Engineer: The target, an LSM domain-containing protein, has this sequence: MKRSELEKYLGKVVTIKLFDNDVITGELHKTGEERFRNDQNLYIPQKCYFLINPQSCLFKSSHVKKLTEGR

The starting nanobody, numbered sequentially along its chain, is: EVQLLESGGGLVQAGDSLRLSCAASGRTSSIKQMGWFRQAPGKEREFVAAIASRNGRTYYADSVKGRFTISRDNAKNTVYLQMNSLKPEDTAIYYCAASRLYIVDPGLPGGPYDYWGQGTQVTVSS

Backbone model:
Amino acid sequence: MKRSELEKYLGKVVTIKLFDNDVITGELHKTGEERFRNDQNLYIPQKCYFLINPQSCLFKSSHVKKLTEGR
Amino acid sequence: EVQLLESGGGLVQAGDSLRLSCAASGRTSSIKQMGWFRQAPGKEREFVAAIASRNGRTYYADSVKGRFTISRDNAKNTVYLQMNSLKPEDTAIYYCAASRLYIVDPGLPGGPYDYWGQGTQVTVSS
């Protein structure tokens, strides 16, 4: 999935199917934002994405096979 | 709150096998992924292998595919690295690492691993 398409969903709850068919759900965020400066695992990686509520997965846009807004 | 202890390193001949172990203790329920990294003298630390708790999926660096196998003993909170057909190029300090996140690309530079072991030396002589 292109980064520009994925980033339209930043801050939204999404359900993502990964390239290996694993399915994850949560609120979508991008790494490297200043609000995450105190969590090196969420601040130092560049061009990565993660979910919160619950926090469960770190991935790149290229790992996304399918995205649906909502749970 | 999580401690990782590696064991099984040593001095071996090219072509030999070794099995490394990494025992996790403490709040191990928070661990989503465990893996192995290695660092040779004068080189950057590089990814070797990882295993995810969520689905048991394994990951390998290209340099070790077909020779190394990562596995997990769920009852012991222990991860193993079976290293077969060892080469002098495999000489390094091997580090166990653990993450509170499932990392879809576990070879990321600067890897988002929260816990690290002290390392165990593997030396492969020709």
């Amino acid at each position: 999935m292109k980064r520009s398409e994925l980033e339209k969903y930043l801050g939204k709850v999404v359900t993502i199917k990964l390239f290996d068919n694993d399915v994850i759900t949560g609120e979508l965020h991008k790494t490297g934002e200043e609000r995450f400066r105190n969590d090196q695992n969420l601040y130092i990686p560049q061009k990565c994405y993660f979910l919160i509520n619950p926090q469960s997965c770190l991935f790149k846009s290229s790992h996304v096979k399918k995205l649906t807004e909502g749970r | 709150e999580v401690q990782l202890l590696e064991s099984g390193g040593g001095l071996v001949q090219a072509g030999d096998s070794l099995r490394l172990s990494c025992a996790a203790s403490g709040r191990t329920s928070s661990i989503k992924q465990m893996g192995w990294f290695r660092q040779a003298p004068g080189k950057e630390r590089e990814f070797v292998a990882a295993i995810a708790s969520r689905n048991g999926r394994t990951y390998y660096a290209d340099s070790v595919k077909g020779r190394f196998t990562i596995s997990r003993d769920n009852a012991k909170n222990t991860v193993y690295l079976q290293m077969n057909s060892l080469k002098p190029e495999d000489t390094a300090i091997y580090y166990c690492a653990a993450s509170r996140l499932y990392i879809v690309d576990p070879g990321l530079p600067g890897g988002p691993y929260d816990y690290w072991g002290q390392g165990t030396q593997v030396t492969v002589s020709s």

Where do they meet?

Analyst: The binder's CDR3 pairs backbones with target Ser56 and Leu58, between a helix carrying Asn41 and a patch around Leu18, Phe59 and His63. CDR2 faces the target's acidic Asp20 and Asp22. All structures and outcomes here are computed, not measured.

Engineer: Binder Asp105 forms a salt bridge with target Lys60, and Tyr113 grazes target Asn41. Suppose someone swaps in D105E/Y113T. Is that a predicted upgrade for binding?

Analyst: No, more of a wash. Glu105 trades the bridge for a hydrogen bond to target His63, perhaps an even exchange, and Thr113 still grazes Asn41. The starting design stays.

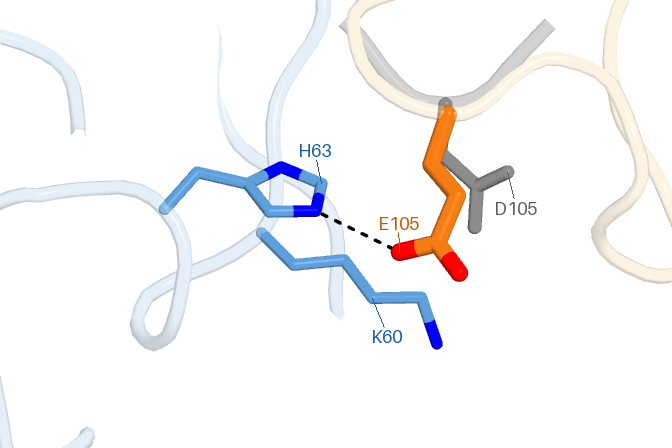
D105E beside target Lys60 and His63, with the old side chain gray, the new one orange and target residues blue. The close-ups each come from a single predicted structure, whose polar contacts are dashed; some don't hold up in repeat predictions, and the text doesn't count them.

Engineer: Binder Arg57 bridges to target Asp20, and Asp114 hydrogen-bonds to target Asn41. Does R57M/D114H strengthen the modelled hold?

Analyst: No, predicted binding weakens, with no reliable pose. Methionine cannot form a salt bridge, which may matter, though His114 could also be responsible.

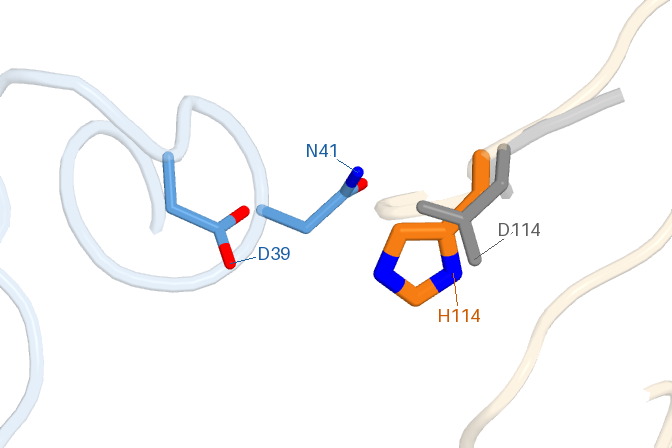
D114H with target Asp39 and Asn41.

Engineer: Binder Arg100 skims target Asp39, and Ile103 skims target Leu58. Label R100K/I103F a predicted gain, loss or neutral.

Analyst: Loss. The binder cannot be placed with confidence, and such faint original contacts don't explain why.

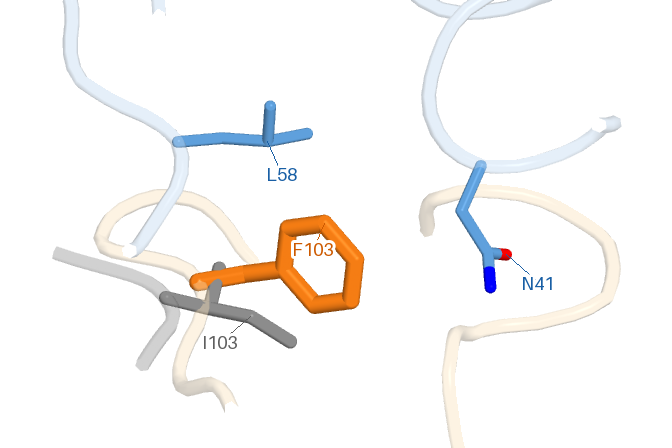
I103F with target Asn41 and Leu58.

Engineer: Binder Tyr102 makes the backbone pairing and touches target Cys57, while Pro112 rests on target Asn41 and Leu58. Is Y102S/P112R an expected upgrade?

Analyst: No, a downgrade, leaving the pose uncertain. Serine may give up useful packing, or arginine may fit poorly beside the nonpolar Leu58.

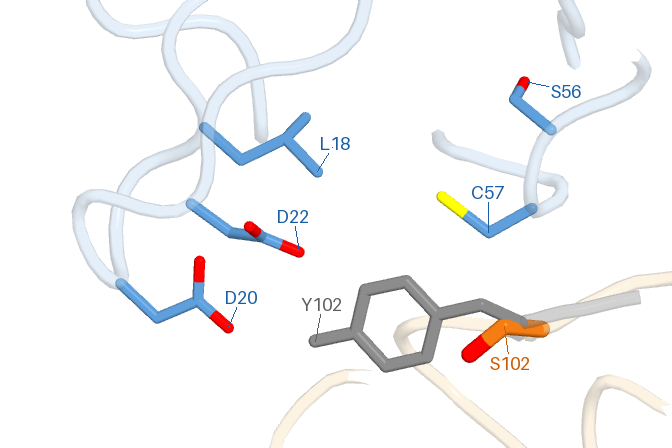
Y102S with target Asp22, Ser56 and Cys57.

Engineer: Binder Arg57 bridges to target Asp20, and Leu101 leans on target Gln55. Does R57K/L101F strengthen predicted binding?

Analyst: Yes, greatly, making this the best design so far. Lys57 keeps the bridge, and Phe101 settles among target Leu42, Phe50, Ile52, Ser56, Cys57 and Leu58. Burying a ring in that largely hydrophobic pocket probably helps, although the two replacements arrive together.

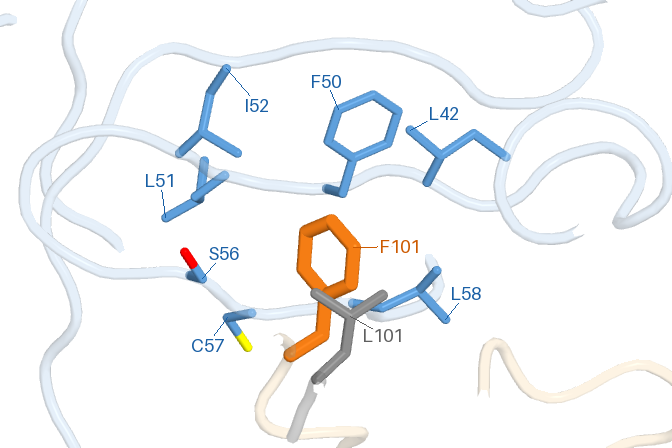
L101F with target Leu42, Phe50, Ile52 and Leu58.

Engineer: Binder Arg100 now forms a salt bridge with target Asp39, and Phe101 occupies that pocket. How would you label the prediction for R100V/F101L?

Analyst: A large loss, with no dependable pose. The charge pair and the ring both disappear, and either could account for it.

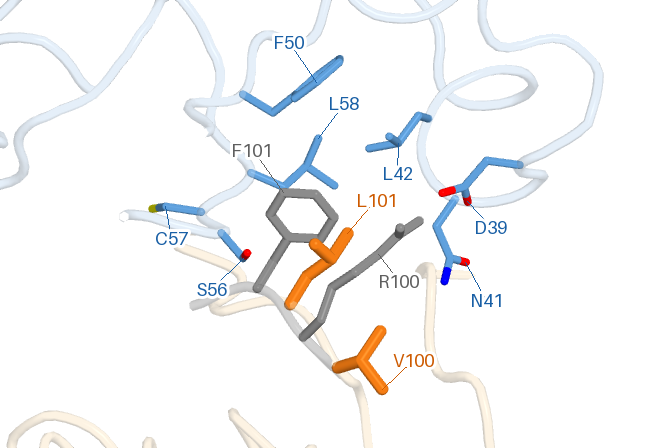
R100V/F101L with target Asp39, Leu42 and Leu58.

Engineer: Binder Leu108 lies against target Lys60. Asp114 hydrogen-bonds to target Asn41 but sits near the like-charged Asp39. Would L108K/D114S be a predicted upgrade?

Analyst: No, a steep downgrade, and placement becomes doubtful. Lys108 might repel Lys60, or the shorter Ser114 might miss Asn41.

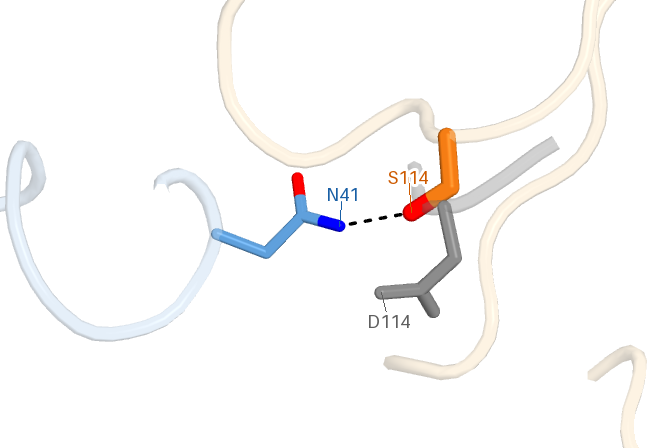
D114S with target Asn41.

Engineer: Binder Phe101 fills its pocket, while Val104 touches target Leu18, Phe59 and His63 and pairs backbones with Leu58. Does F101A/V104W tighten the computed hold?

Analyst: No, it is much weaker, with no convincing pose. Alanine probably leaves the pocket empty, and tryptophan may crowd a space that fits valine.

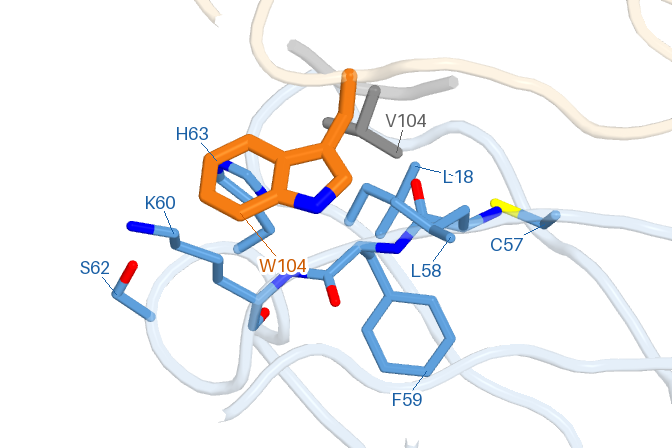
V104W laid onto the earlier design's pose, with target Leu18, Phe59 and His63.

Engineer: Binder Gly111 just brushes target Asn41, and Pro112 rests on target Asn41 and Leu58. Is G111W/P112I a predicted gain, loss or neutral?

Analyst: Gain, and it becomes the best design so far. Trp111 covers target Cys48, Leu58, Phe59 and Lys60, while Ile112 meets Gln40, Asn41, Ile44 and Pro45. The pair likely buries surface that glycine, having no side chain, leaves open.

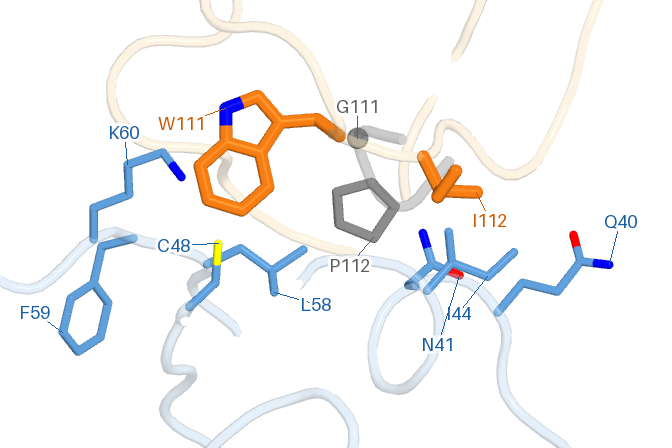
G111W/P112I with target Ile44, Cys48, Leu58 and Phe59.

Engineer: Binder Tyr102 holds the backbone pairing beside target Cys57, and Trp111 covers the patch from Cys48 to Lys60. Suppose we take Y102R/W111F. An expected upgrade?

Analyst: No, a downgrade. Arg102 keeps the pairing and adds salt bridges to target Asp20 and Asp22, and Phe111 touches the same residues as tryptophan. The contacts don't explain the drop, though the smaller ring may bury less.

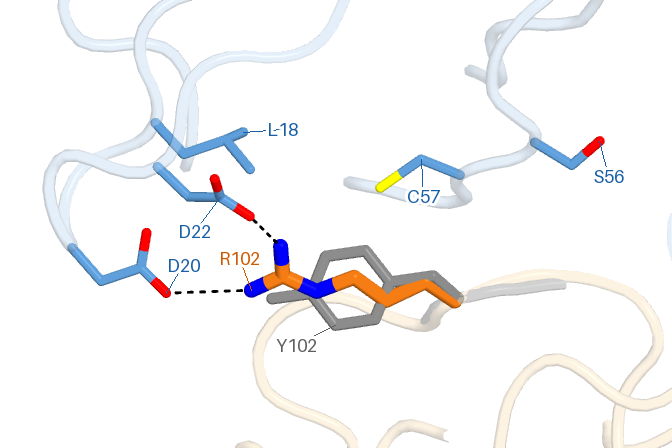
Y102R with target Asp20, Asp22 and Cys57.

Engineer: Binder Lys57 bridges to target Asp20, and Tyr113 has no lasting contact. Does K57R/Y113R strengthen predicted binding?

Analyst: Yes, and this is now the best design so far. Arg57 lies against and bridges both target Asp20 and Asp22, while binder Tyr102 gains a hydrogen bond to Asp22. Arginine's broad charged tip plausibly spans the acids better. Arg113 makes no stable contact, though an indirect effect is possible.

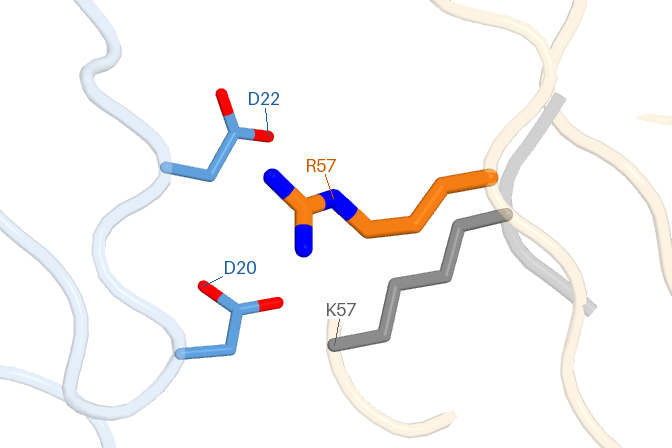
K57R with target Asp20 and Asp22.

Engineer: Binder Asn55 hydrogen-bonds to target Asp22, and Phe101 now contacts target Asn41, Leu42, Ser56 and Leu58. What is the predicted label for N55L/F101I?

Analyst: A large loss. Leu55 only grazes Asp22, and Ile101 touches Asn41, Cys57 and Leu58 but misses Leu42. Binder Tyr102 also loses its bond to Asp22. A branched side chain may fill the pocket poorly.

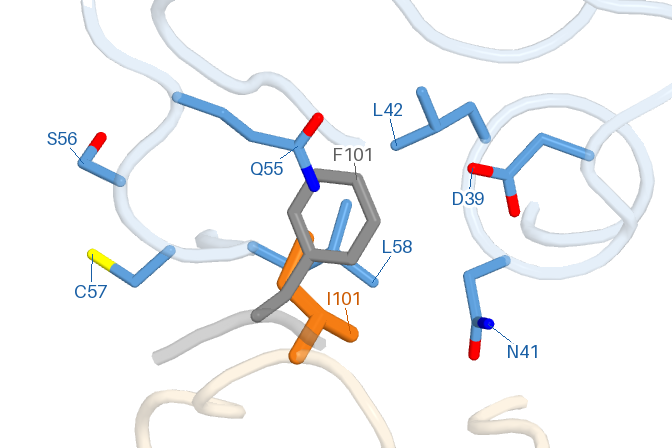
F101I with target Asn41, Leu42, Cys57 and Leu58.

Engineer: Binder Arg100 bridges to target Asp39. Tyr102, besides pairing backbones, bonds to target Asp22 and touches Ile24 and Cys57. Would R100N/Y102L be a modelled upgrade?

Analyst: No, a big downgrade. Asn100 makes no persistent contact, and Leu102 keeps only Cys57 and the backbone bond to Leu58. Losing polar anchors at both positions is the likely cost.

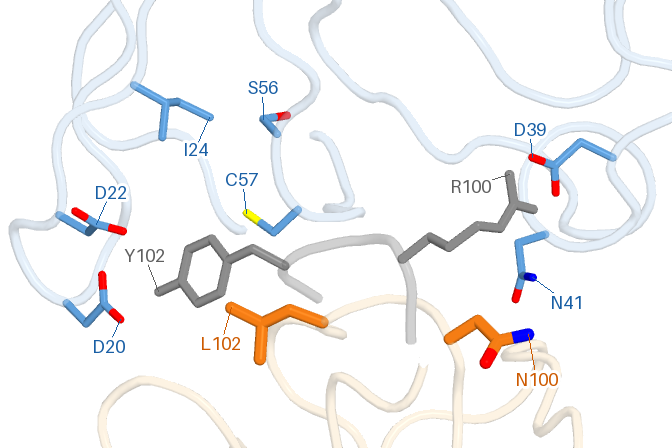
R100N/Y102L with target Asp22, Ile24 and Asp39.

Engineer: Binder Asn55 bonds to target Asp22, and Ile112 sits against target Gln40, Asn41 and Ile44. Does N55G/I112P strengthen the expected hold?

Analyst: No, it stays roughly where it was, so neither replacement is kept. Gly55 loses contact, while Pro112 covers the same residues plus Pro45. Unless the effects cancel, Asn55's bond is dispensable and proline serves as well as isoleucine.

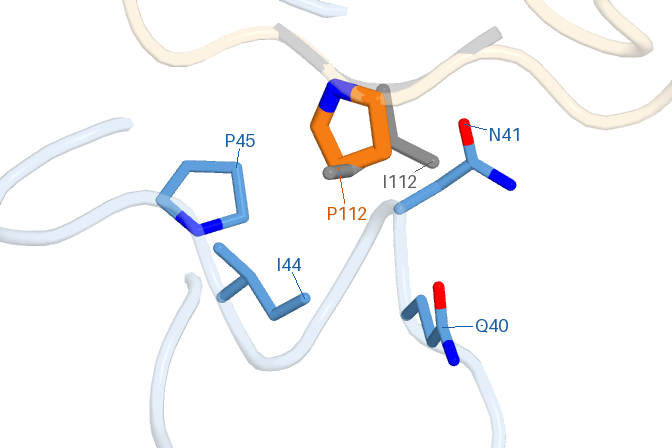
I112P with target Gln40, Asn41, Ile44 and Pro45.

Engineer: Binder Phe101 sits between target Leu42 and Leu58, and Leu108 touches target Lys60. Label the prediction for F101V/L108F.

Analyst: A large loss, without a trustworthy pose. Valine is probably too small for the pocket, though the bulkier Phe108 may contribute.

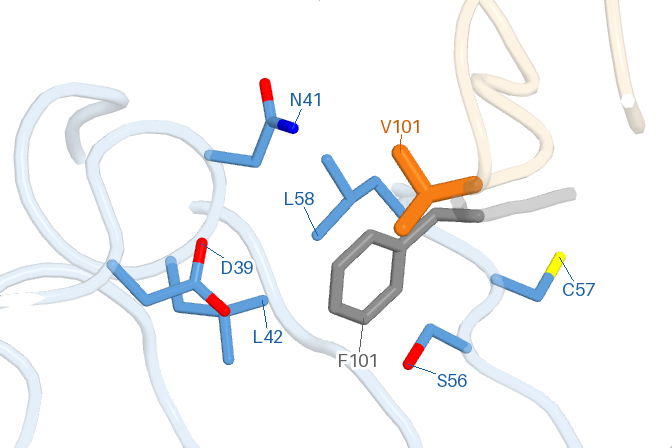
F101V with target Leu42, Ser56 and Leu58.

Engineer: Binder Arg57 spans target Asp20 and Asp22, and Phe101 is in its pocket. Suppose R57S/F101L goes in. A predicted upgrade?

Analyst: No, a major downgrade. Ser57 loses touch with the target, and Leu101 keeps Asn41, Ser56 and Leu58 but not Leu42. Lost salt bridges and a less filled pocket could both matter.

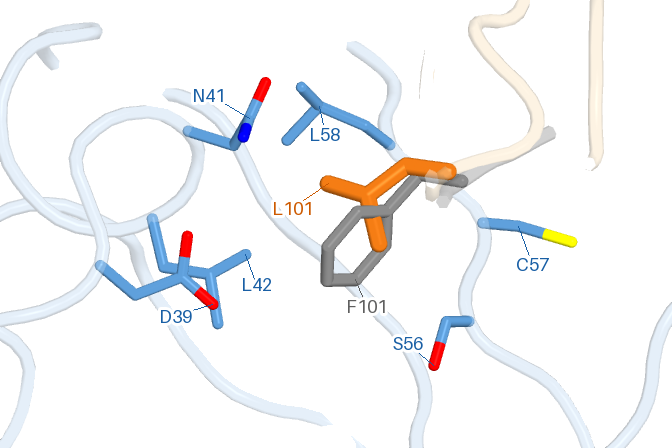
F101L with target Asn41, Leu42, Ser56 and Leu58.

Engineer: Binder Arg54 forms a salt bridge with target Asp22, and Ile112 meets target Gln40, Asn41 and Ile44. Does R54W/I112V strengthen computed binding?

Analyst: No, it weakens. Trp54 rests on target Ile24 and Gln55, and binder Tyr102 loses its Ile24 contact. Val112 keeps the same neighbours, so the missing bridge is a reasonable suspect.

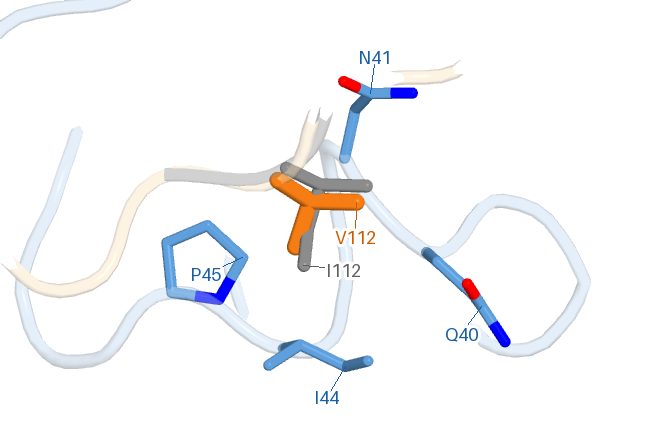
I112V with target Gln40, Asn41 and Ile44.

Engineer: Binder Phe101 and Trp111 both touch target Leu58, with Trp111 also covering Pro45, Cys48, Phe59 and Lys60. Is F101N/W111K a predicted gain, loss or neutral?

Analyst: A large loss, and no pose is credible. Polar groups presumably suit these greasy surfaces badly, and Lys111 would bring positive charge near target Lys60.

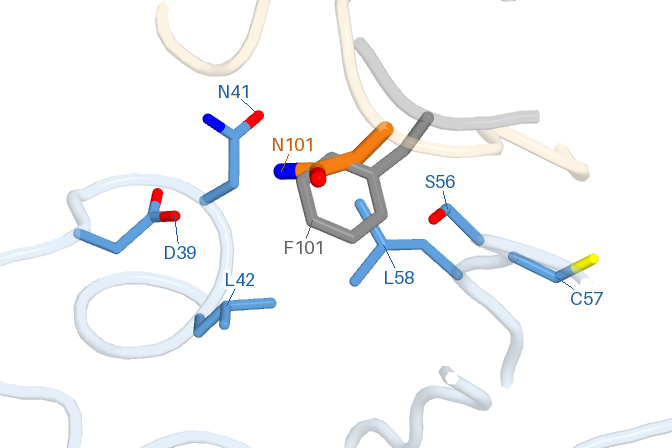
F101N laid onto the earlier design's pose, with target Leu42, Ser56 and Leu58.

Engineer: Binder Trp111 covers that same patch, and Ile112 lies along the target helix from Gln40 to Ile44. Would W111M/I112L be an expected upgrade?

Analyst: No, a downgrade. Leu112 keeps the helix contacts, but Met111 reaches only target Cys48 and Leu58. A flexible chain probably cannot match the broad ring's coverage.

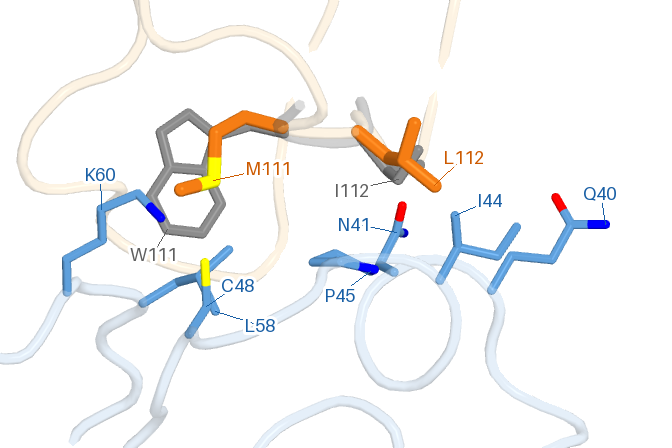
W111M/I112L with target Ile44, Cys48, Leu58 and Lys60.

Engineer: Which design comes out best overall?

Analyst: The one from the K57R/Y113R trial. It carries L101F/G111W/P112I/Y113R relative to the start, with Arg57 restored. It has a confidently modelled interface and far better predicted binding than the starting design.

Its sequence is: EVQLLESGGGLVQAGDSLRLSCAASGRTSSIKQMGWFRQAPGKEREFVAAIASRNGRTYYADSVKGRFTISRDNAKNTVYLQMNSLKPEDTAIYYCAASRFYIVDPGLPGWIRDYWGQGTQVTVSS

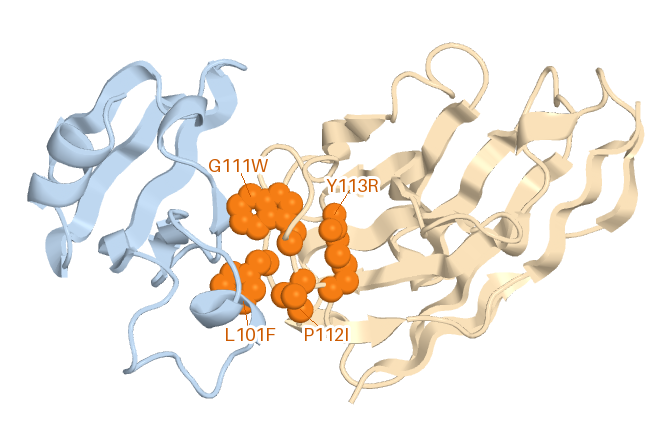
The whole final complex, target pale blue and binder pale orange, with side chains that differ from the start as orange spheres.

Engineer: So what does this target want from a binder?

Analyst: The predictions favor large aromatics on either side of target Leu58: binder Phe101 in the pocket by Leu42, and Trp111 over Cys48 and Phe59. They favor keeping Tyr102 and the compact Val104, which hold the backbone pairing, and a nonpolar residue such as isoleucine or proline at binder position 112 against the helix. Around that core, they favor binder Arg54 and Arg57 facing target Asp22 and Asp20, and Arg100 facing Asp39. Binder positions 55, 105 and 113 look more tolerant.

Avoid smaller or polar residues at binder positions 101 and 111, and avoid removing those arginines' charges. Extra salt bridges are no guarantee, as the Arg102 variant shows. Since every trial pairs two replacements, each single-position preference remains an inference.